# Minibinder variants against GABARAPL1

The target was GABA type A receptor associated protein like 1 (GABARAPL1).

Target sequence: MKFQYKEDHPFEYRKKEGEKIRKKYPDRVPVIVEKAPKARVPDLDKRKYLVPSDLTVGQFYFLIRKRIHLRPEDALFFFVNNTIPPTSATMGQLYEDNHEEDYFLYVAYSDESVYGDIMVPTPVATVDPRPRHLDGALLRLENDRGRA

Starting binder sequence: PSQEETKKKLDELYEILMAIEKRENATEEIEDILIPISDFVMANMGKGYIDYEKVQKTLDKAEKLLKKIENQ

The two are predicted to dock like this:
């Protein structure tokens, strides 16, 4: 995937910043979040996030939904290294498995399970069949957190 | 206060956090204050029950931080 953050900042700048963040905040991970190509959702006005390692992918997913002003019924998918990450994973686990050499984790988002023109297979662990209130959008997992 | 009112306060806190982040004039001191505020927002966004007093205290901290940044 092509990230505007990488076009805006040379590798040495990104690596220096990523190393500094990881050293200063070892219990957090730096994440770049950008819209996938051809996605029909708003762009983010901020792309760099410092998230707690124990935050789940599902919790971060809810934050991004709010930041792009999605309605509860709208679908949203994350893509990391051309894979849809499981929502039950922590951001720390996702970072360790997928960070780049600049020490950033890169996440794309879309309204469809398609990255650009390429359909991305949905991992079984991304779908939790136990929540009964996931009507029509099994890849939205924020509701397994006990909503009122 | 009702949970509806509390969630509105959390939304206000979120908007202040966004305003702070857009300014990109963070010093190390400002980042250290900002990070717990951001953590609180991330942890409470989407919860069914949110503690009003904690939201209000965090909102007060965020407002103070925004004013400090505006004075740079």
């Amino acid at each position: 995937m092509k990230f505007q953050y990488k076009e805006d900042h040379p590798f040495e700048y990104r690596k220096k910043e990523g190393e500094k963040i990881r050293k200063k905040y070892p219990d957090r991970v730096p994440v770049i979040v950008e819209k996938a190509p051809k996605a029909r959702v708003p762009d983010l006005d901020k792309r760099k996030y410092l998230v707690p390692s124990d935050l789940t992918v599902g919790q971060f997913y809810f934050l991004i939904r709010k930041r792009i002003h999605l309605r509860p019924e709208d679908a949203l998918f994350f893509f990391v290294n051309n894979t849809i990450p499981p929502t039950s994973a922590t951001m720390g686990q996702l970072y360790e498995d997928n960070h780049e050499e600049d020490y950033f984790l890169y996440v794309a988002y879309s309204d469809e399970s398609v990255y650009g023109d390429i359909m991305v297979p949905t991992p079984v662990a991304t779908v939790d069949p136990r929540p009964r209130h996931l009507d029509g959008a099994l890849l939205r997992l924020e509701n397994d957190r006990g909503r009122a | 206060p009702s949970q509806e009112e509390t969630k509105k306060k959390l939304d206000e806190l979120y908007e202040i956090l966004m305003a702070i982040e857009k300014r990109e004039n963070a010093t190390e001191e400002i980042e250290d204050i900002l990070i717990p505020i951001s953590d609180f927002v991330m942890a409470n966004m989407g919860k069914g029950y949110i503690d009003y007093e904690k939201v209000q205290k965090t909102l007060d901290k965020a407002e103070k931080l925004l004013k400090k940044i505006e004075n740079q």

All structures and outcomes below were computed, and none was checked by experiment.

## Step 1. Glu21→Gln

Binder Glu21, in helix 1, had no assignable contacts, because the starting design could not be placed reliably on the target. Introducing Glu21→Gln gave looser predicted binding, so the start remained the incumbent. The mutation removed a negative charge at nearly constant size, but placement stayed uncertain and no contact explained the loss.

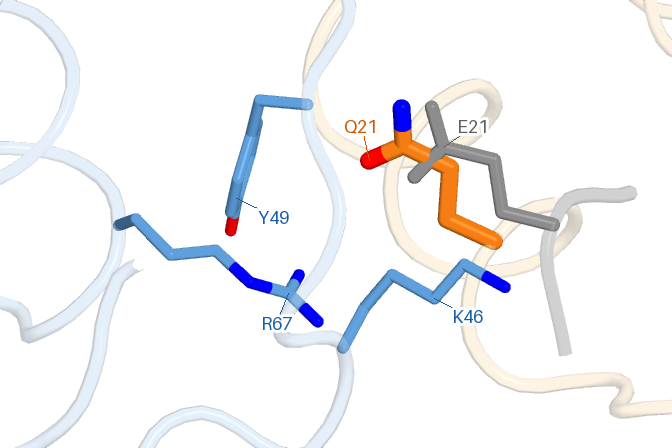
Glu21→Gln, with the old side chain in gray, the new one in orange, and target Lys46, Tyr49 and Arg67 in blue. Dashes in these pictures mark polar contacts in a single prediction; only those that persist from model to model count as bonds in the text.

## Step 2. Glu21→Arg and Ile35→Leu

This step reversed the charge of binder Glu21 and changed the branching of Ile35 in helix 2, neither of which had defined partners. In the model, the pair appeared to leave the binder worse at binding and was dropped. No dependable binding mode emerged, and the two effects could not be separated.

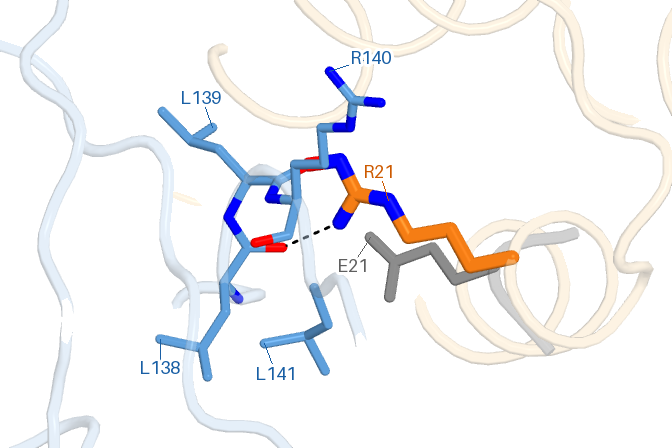
Glu21→Arg, with the old binder laid onto the new pose, beside target Leu138, Leu139, Arg140 and Leu141.

## Step 3. Glu28→Trp

Binder Glu28, in helix 2 and without established contacts, became a bulky aromatic residue. Predicted binding moved downward relative to the incumbent, which was retained. The added hydrophobic surface did not settle the binder's position, leaving the cause unclear.

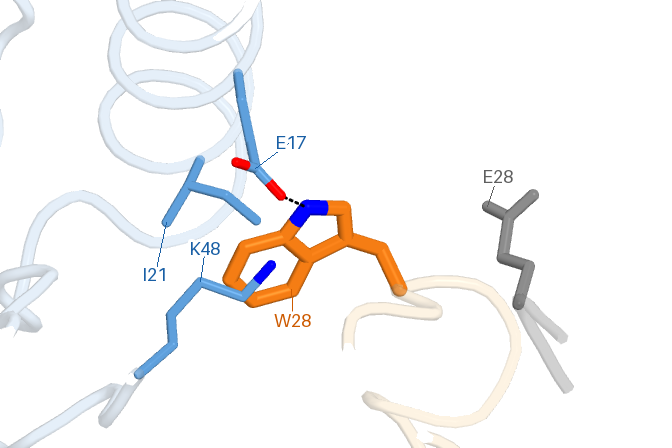
Glu28→Trp, with the old binder superimposed on the new pose, near target Glu17, Ile21 and Lys48.

## Step 4. Tyr14→Arg

Tyr14→Arg put a positive charge in place of a helix 1 aromatic ring whose partners were unresolved. The computed outcome was a destabilized complex, and the tyrosine stayed. The charge may have been unwelcome, but the variant's orientation was too uncertain to tell.

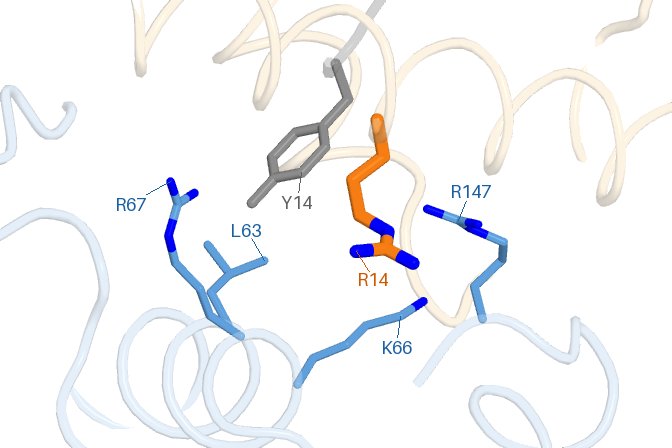
Tyr14→Arg with target Leu63, Lys66, Arg67 and Arg147.

## Step 5. Met45→Trp

Binder Met45, in helix 2, likewise had no trustworthy contacts. With Met45→Trp engineered in, the target was predicted to find the binder a looser partner, and the mutation was discarded. A large, rigid ring may have been harder to accommodate than flexible methionine, though no reliable structure supported this.

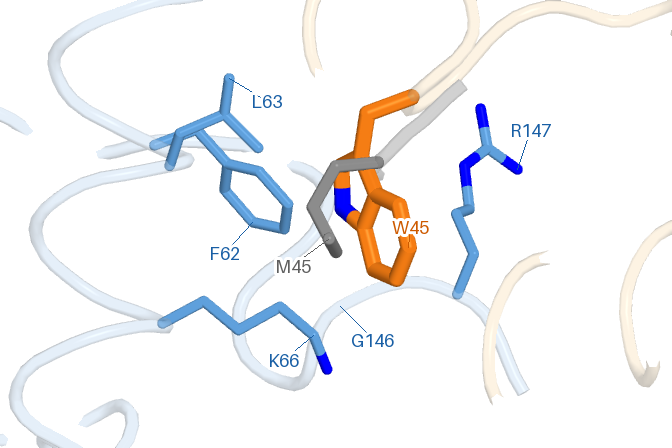
Met45→Trp with target Phe62, Leu63 and Lys66.

## Step 6. Asp11→Lys

Asp11→Lys reversed a charge in helix 1, where the aspartate's partners were unknown. Carrying it, the modelled complex appeared less stable than the incumbent, which stood. This hinted that the acid was useful, although the variant also lacked a settled position.

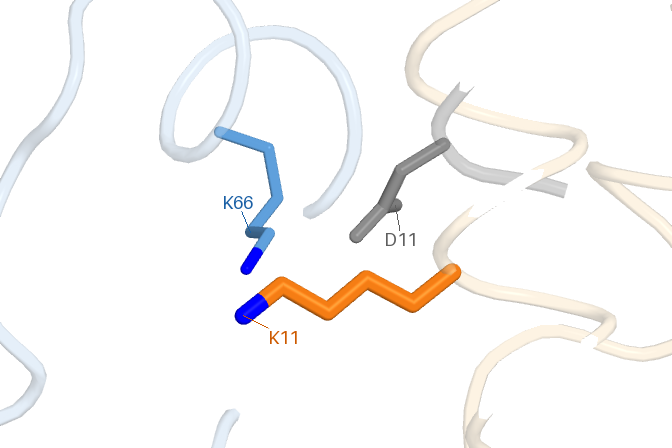
Asp11→Lys with target Lys66.

## Step 7. Asp32→Asn

Binder Asp32, in helix 2 and with no identifiable partner, was exchanged for its neutral amide. Introducing Asp32→Asn left predicted binding about steady, and it was not kept. Placement remained ambiguous, and the charge seemed to matter little in this background.

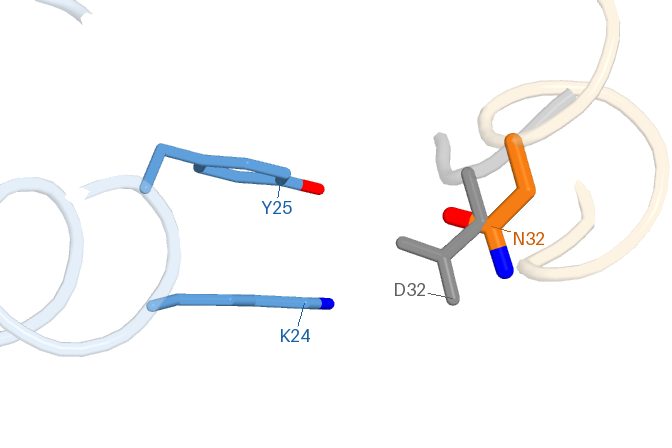
Asp32→Asn with target Lys24 and Tyr25.

## Step 8. Ala43→Arg

Binder Ala43, a small helix 2 residue with undetermined contacts, became a long, positively charged one. In the model, Ala43→Arg appeared to leave the binder far better at binding, and this variant became the incumbent.

The binder now took up a well-defined position. Its Arg43 lay against target Pro52, formed a salt bridge with target Asp54 and made a backbone hydrogen bond to target Gln59. Arginine's reach and charge probably supplied an anchor that alanine's methyl group could not.

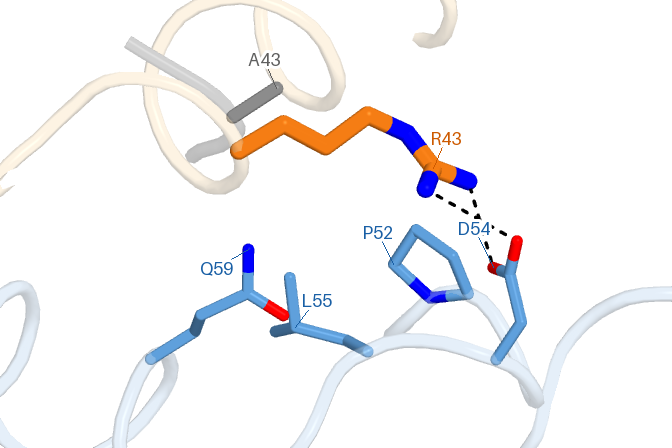
Ala43→Arg with target Pro52, Asp54, Leu55 and Gln59.

## Step 9. Tyr14→Leu

In the incumbent, binder Tyr14 rested against target Lys66 and Arg67. After Tyr14→Leu, predicted binding moved upward, and the mutation was carried forward alongside Arg43.

Leucine touched the same two residues, while the binder shifted and its Glu28 lost packing against target Lys24. A compact nonpolar side chain may have fitted the hydrocarbon stems of the two basic residues better than a ring did. Their positive charge could also explain the result with arginine in step 4.

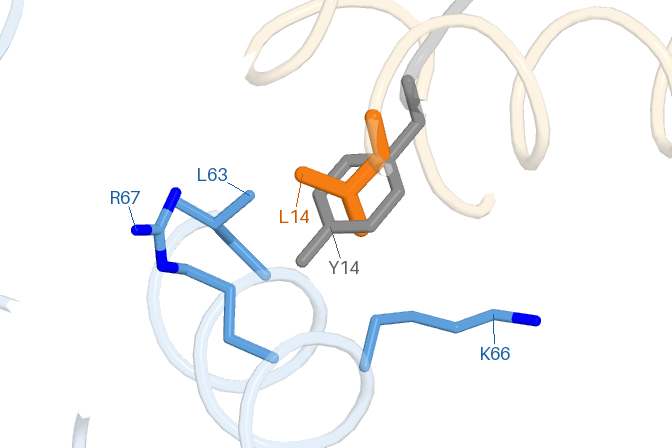
Tyr14→Leu with target Leu63, Lys66 and Arg67.

## Step 10. Pro36→Lys

Binder Pro36 sat in helix 2 without a consistent target contact. The computed outcome of Pro36→Lys was an essentially unchanged complex, so proline stayed. Lysine found no regular partner either, and binder Asp32 lost its salt bridge to target Lys24. Removing proline often helps a helix, but any such benefit was apparently small or offset.

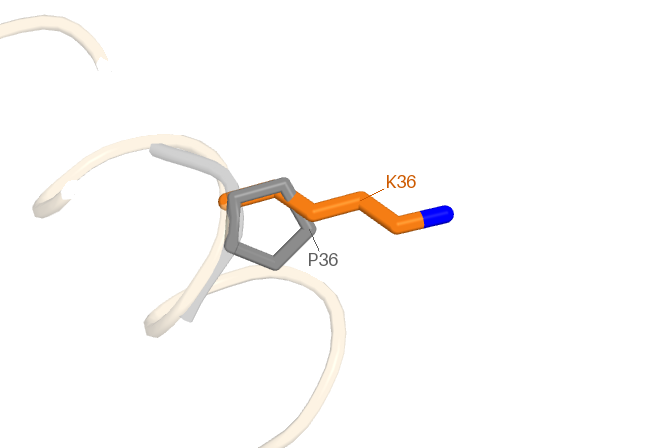
Pro36→Lys, with no target residue near enough to be drawn.

## Step 11. Met45→Phe

Binder Met45 lay against target Phe62 and Lys66. With Met45→Phe built in, the target was expected to find the binder much the same partner, and the incumbent held. Phenylalanine kept both contacts and also reached target Leu63, which suggested that extra contact here was not in itself an advantage.

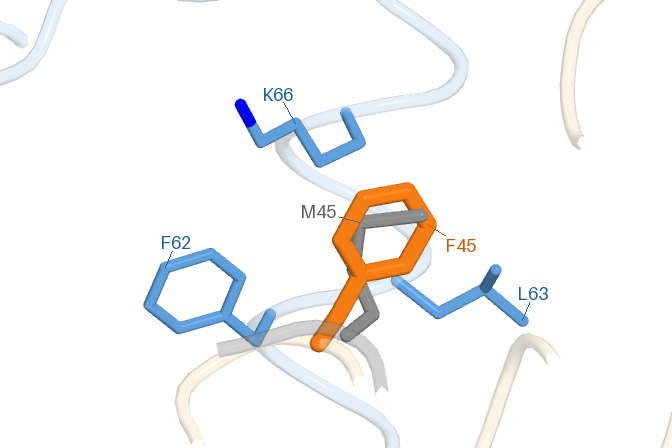
Met45→Phe with target Phe62, Leu63 and Lys66.

## Step 12. Lys22→Ala and Met45→Ala

Two binder residues were shortened to alanine: Lys22 in helix 1, which grazed target Asp45, and Met45, which touched target Phe62 and Lys66. Carrying both mutations, the modelled complex appeared more stable, and the variant became the incumbent.

Binder Ala22 had no lasting contact, Ala45 kept both of methionine's partners, and Asp39 stopped packing against target Pro52. Together with the tryptophan and phenylalanine results, this suggested that binder position 45 did not need bulk. The contacts did not explain the gain, however, and neither mutation could be credited alone.

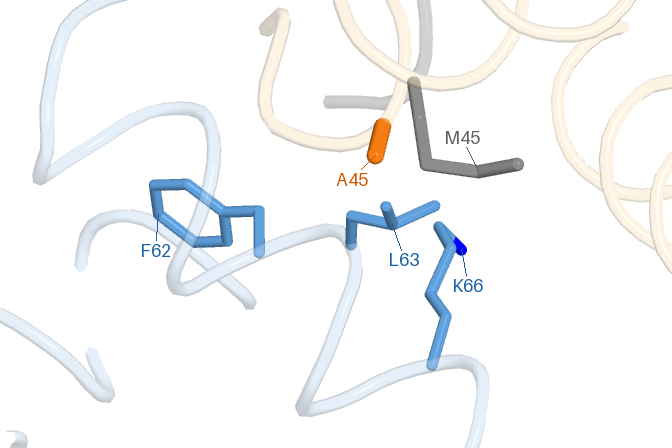
Met45→Ala with target Phe62, Leu63 and Lys66.

## Step 13. Glu21→Lys and Gly48→Lys

Binder Glu21 leaned on target Lys46 and formed salt bridges with it and target Arg67, despite the nearby negative charge of target Asp45. Binder Gly48, in a loop, had no regular partner. After both became lysine, predicted binding moved sharply downward, and the pair was rejected.

Binder Lys21 only brushed target Lys46, and binder Lys48 made no stable contact. Replacing two salt bridges with charge repulsion was the likeliest cause, though losing the flexible glycine may have contributed.

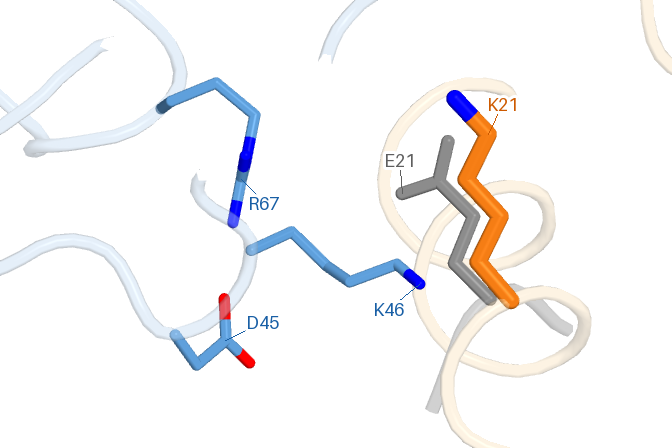
Glu21→Lys with target Asp45, Lys46 and Arg67.

## Step 14. Glu21→Asn and Ile35→Leu

Glu21→Asn altered the same bridging acid, while Ile35→Leu changed a residue nestled against target Tyr25, Arg28 and Leu50. The computed outcome was a strongly destabilized complex, and neither mutation was kept.

Leucine retained isoleucine's partners, whereas asparagine touched target Lys46 but made neither salt bridge. The missing charge probably mattered, since every variant replacing binder Glu21 fared worse, including glutamine alone. A poorer fit by leucine could not be excluded.

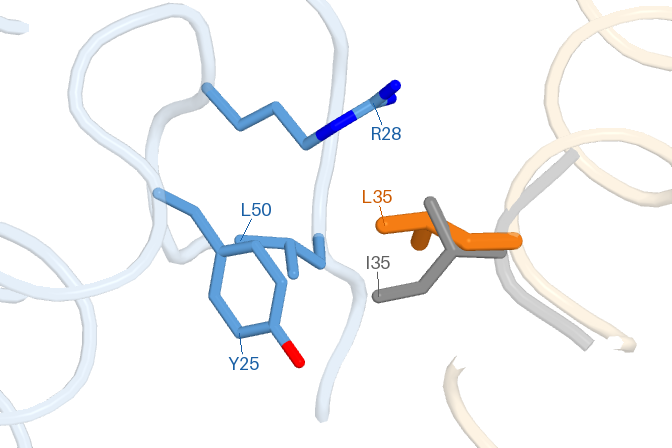
Ile35→Leu with target Tyr25, Arg28 and Leu50.

## Step 15. Leu17→Ala and Met42→Val

Binder Leu17, in helix 1, just reached target Arg67, while binder Met42, in helix 2, sat against target Val51, Leu55 and Leu63. With Leu17→Ala and Met42→Val engineered in, the target was predicted to find the binder a far looser partner, so the incumbent stayed.

Alanine made no consistent contact, and valine kept target Leu55 and Leu63 but missed Val51. Binder Ala45 also lost target Lys66, and binder Glu21 no longer lay close to target Asp45. Valine was probably too short to fill the hydrophobic site, although trimming Leu17 might also have loosened the binder's own helix packing.

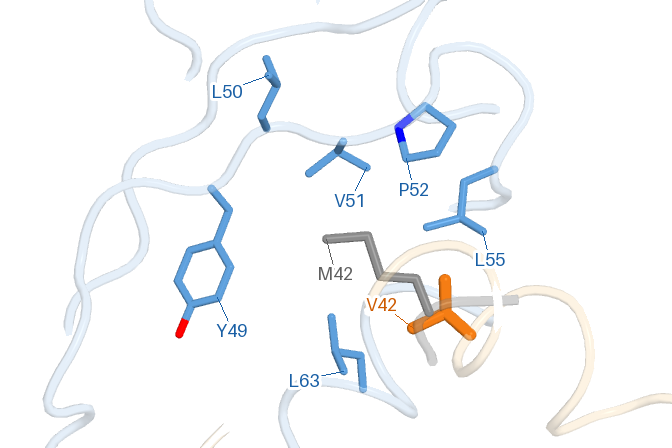
Met42→Val with target Tyr49, Leu50, Val51, Pro52, Leu55 and Leu63.

## Step 16. Lys7→Arg and Asp11→Val

In the binder's helix 1, Lys7 had no persistent target contact, and Asp11 formed a salt bridge with target Lys66. Introducing Lys7→Arg and Asp11→Val gave looser predicted binding, and both were set aside. Neither new residue engaged the target consistently. The lost bridge was the more plausible cause and agreed with step 6, though valine was not tested alone.

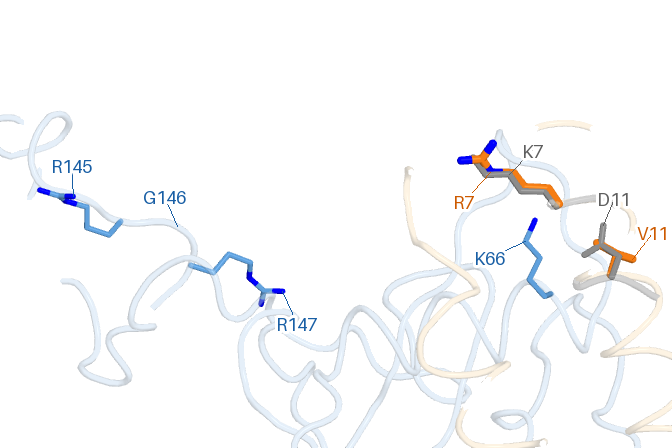
Asp11→Val and Lys7→Arg with target Lys66, Arg145, Gly146 and Arg147.

## Step 17. Ile35→Asp

Binder Ile35 presented a nonpolar surface to target Tyr25, Arg28 and Leu50. Carrying Ile35→Asp, the modelled complex appeared far less stable than the incumbent, and isoleucine was retained. The binder could no longer be placed reliably. Burying a charge against the target's tyrosine and leucine probably cost more than pairing with its arginine could repay.

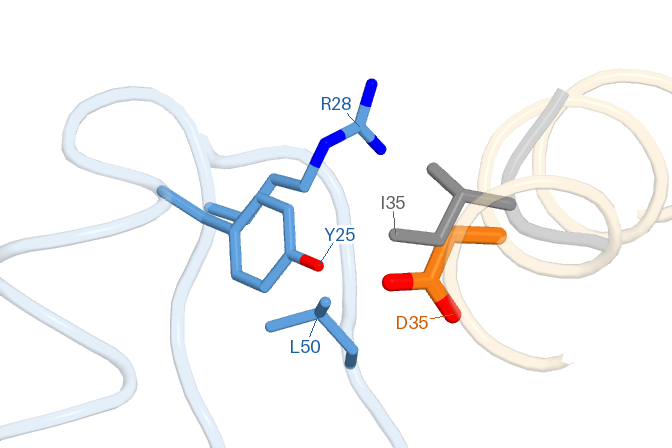
Ile35→Asp, with the variant laid onto the earlier design's pose, beside target Tyr25, Arg28 and Leu50.

## The resulting design

The best design came from step 12 and carried Tyr14→Leu, Lys22→Ala, Ala43→Arg and Met45→Ala. It was predicted to bind far better than the start, with a confidently modelled interface.

Final binder sequence: PSQEETKKKLDELLEILMAIEARENATEEIEDILIPISDFVMRNAGKGYIDYEKVQKTLDKAEKLLKKIENQ

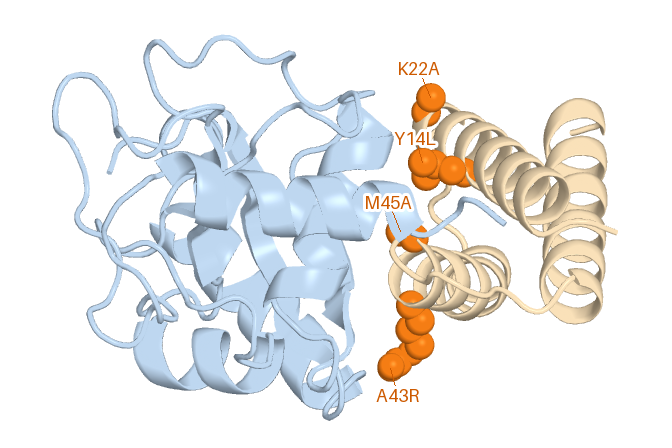
The whole final complex, with the target in pale blue, the binder in pale orange and side chains that differ from the start as orange spheres.

## What the predictions favored

The predictions favored a hydrophobic center flanked by complementary charges. On the binder's helix 2, this meant nonpolar Ile35 against target Tyr25, Arg28 and Leu50, and long, flexible Met42 reaching target Val51, Leu55 and Leu63. Binder Arg43, paired with target Asp54, gave the largest gain, while alanine sufficed at position 45.

On helix 1, they favored acids at positions 11 and 21, the first facing target Lys66 and the second target Lys46 and Arg67, with a compact leucine at 14. Binder Glu28 and Asp39 also formed salt bridges with target Lys24 and Arg28, respectively, in the final model, though the value of those bridges was not isolated.

The predictions argued against a charge in place of binder Ile35, arginine at 14, tryptophan at 28 or 45, and loss of the acids at 11 or 21. Shortening binder Met42 also looked unfavorable, although that evidence came only from a double mutation.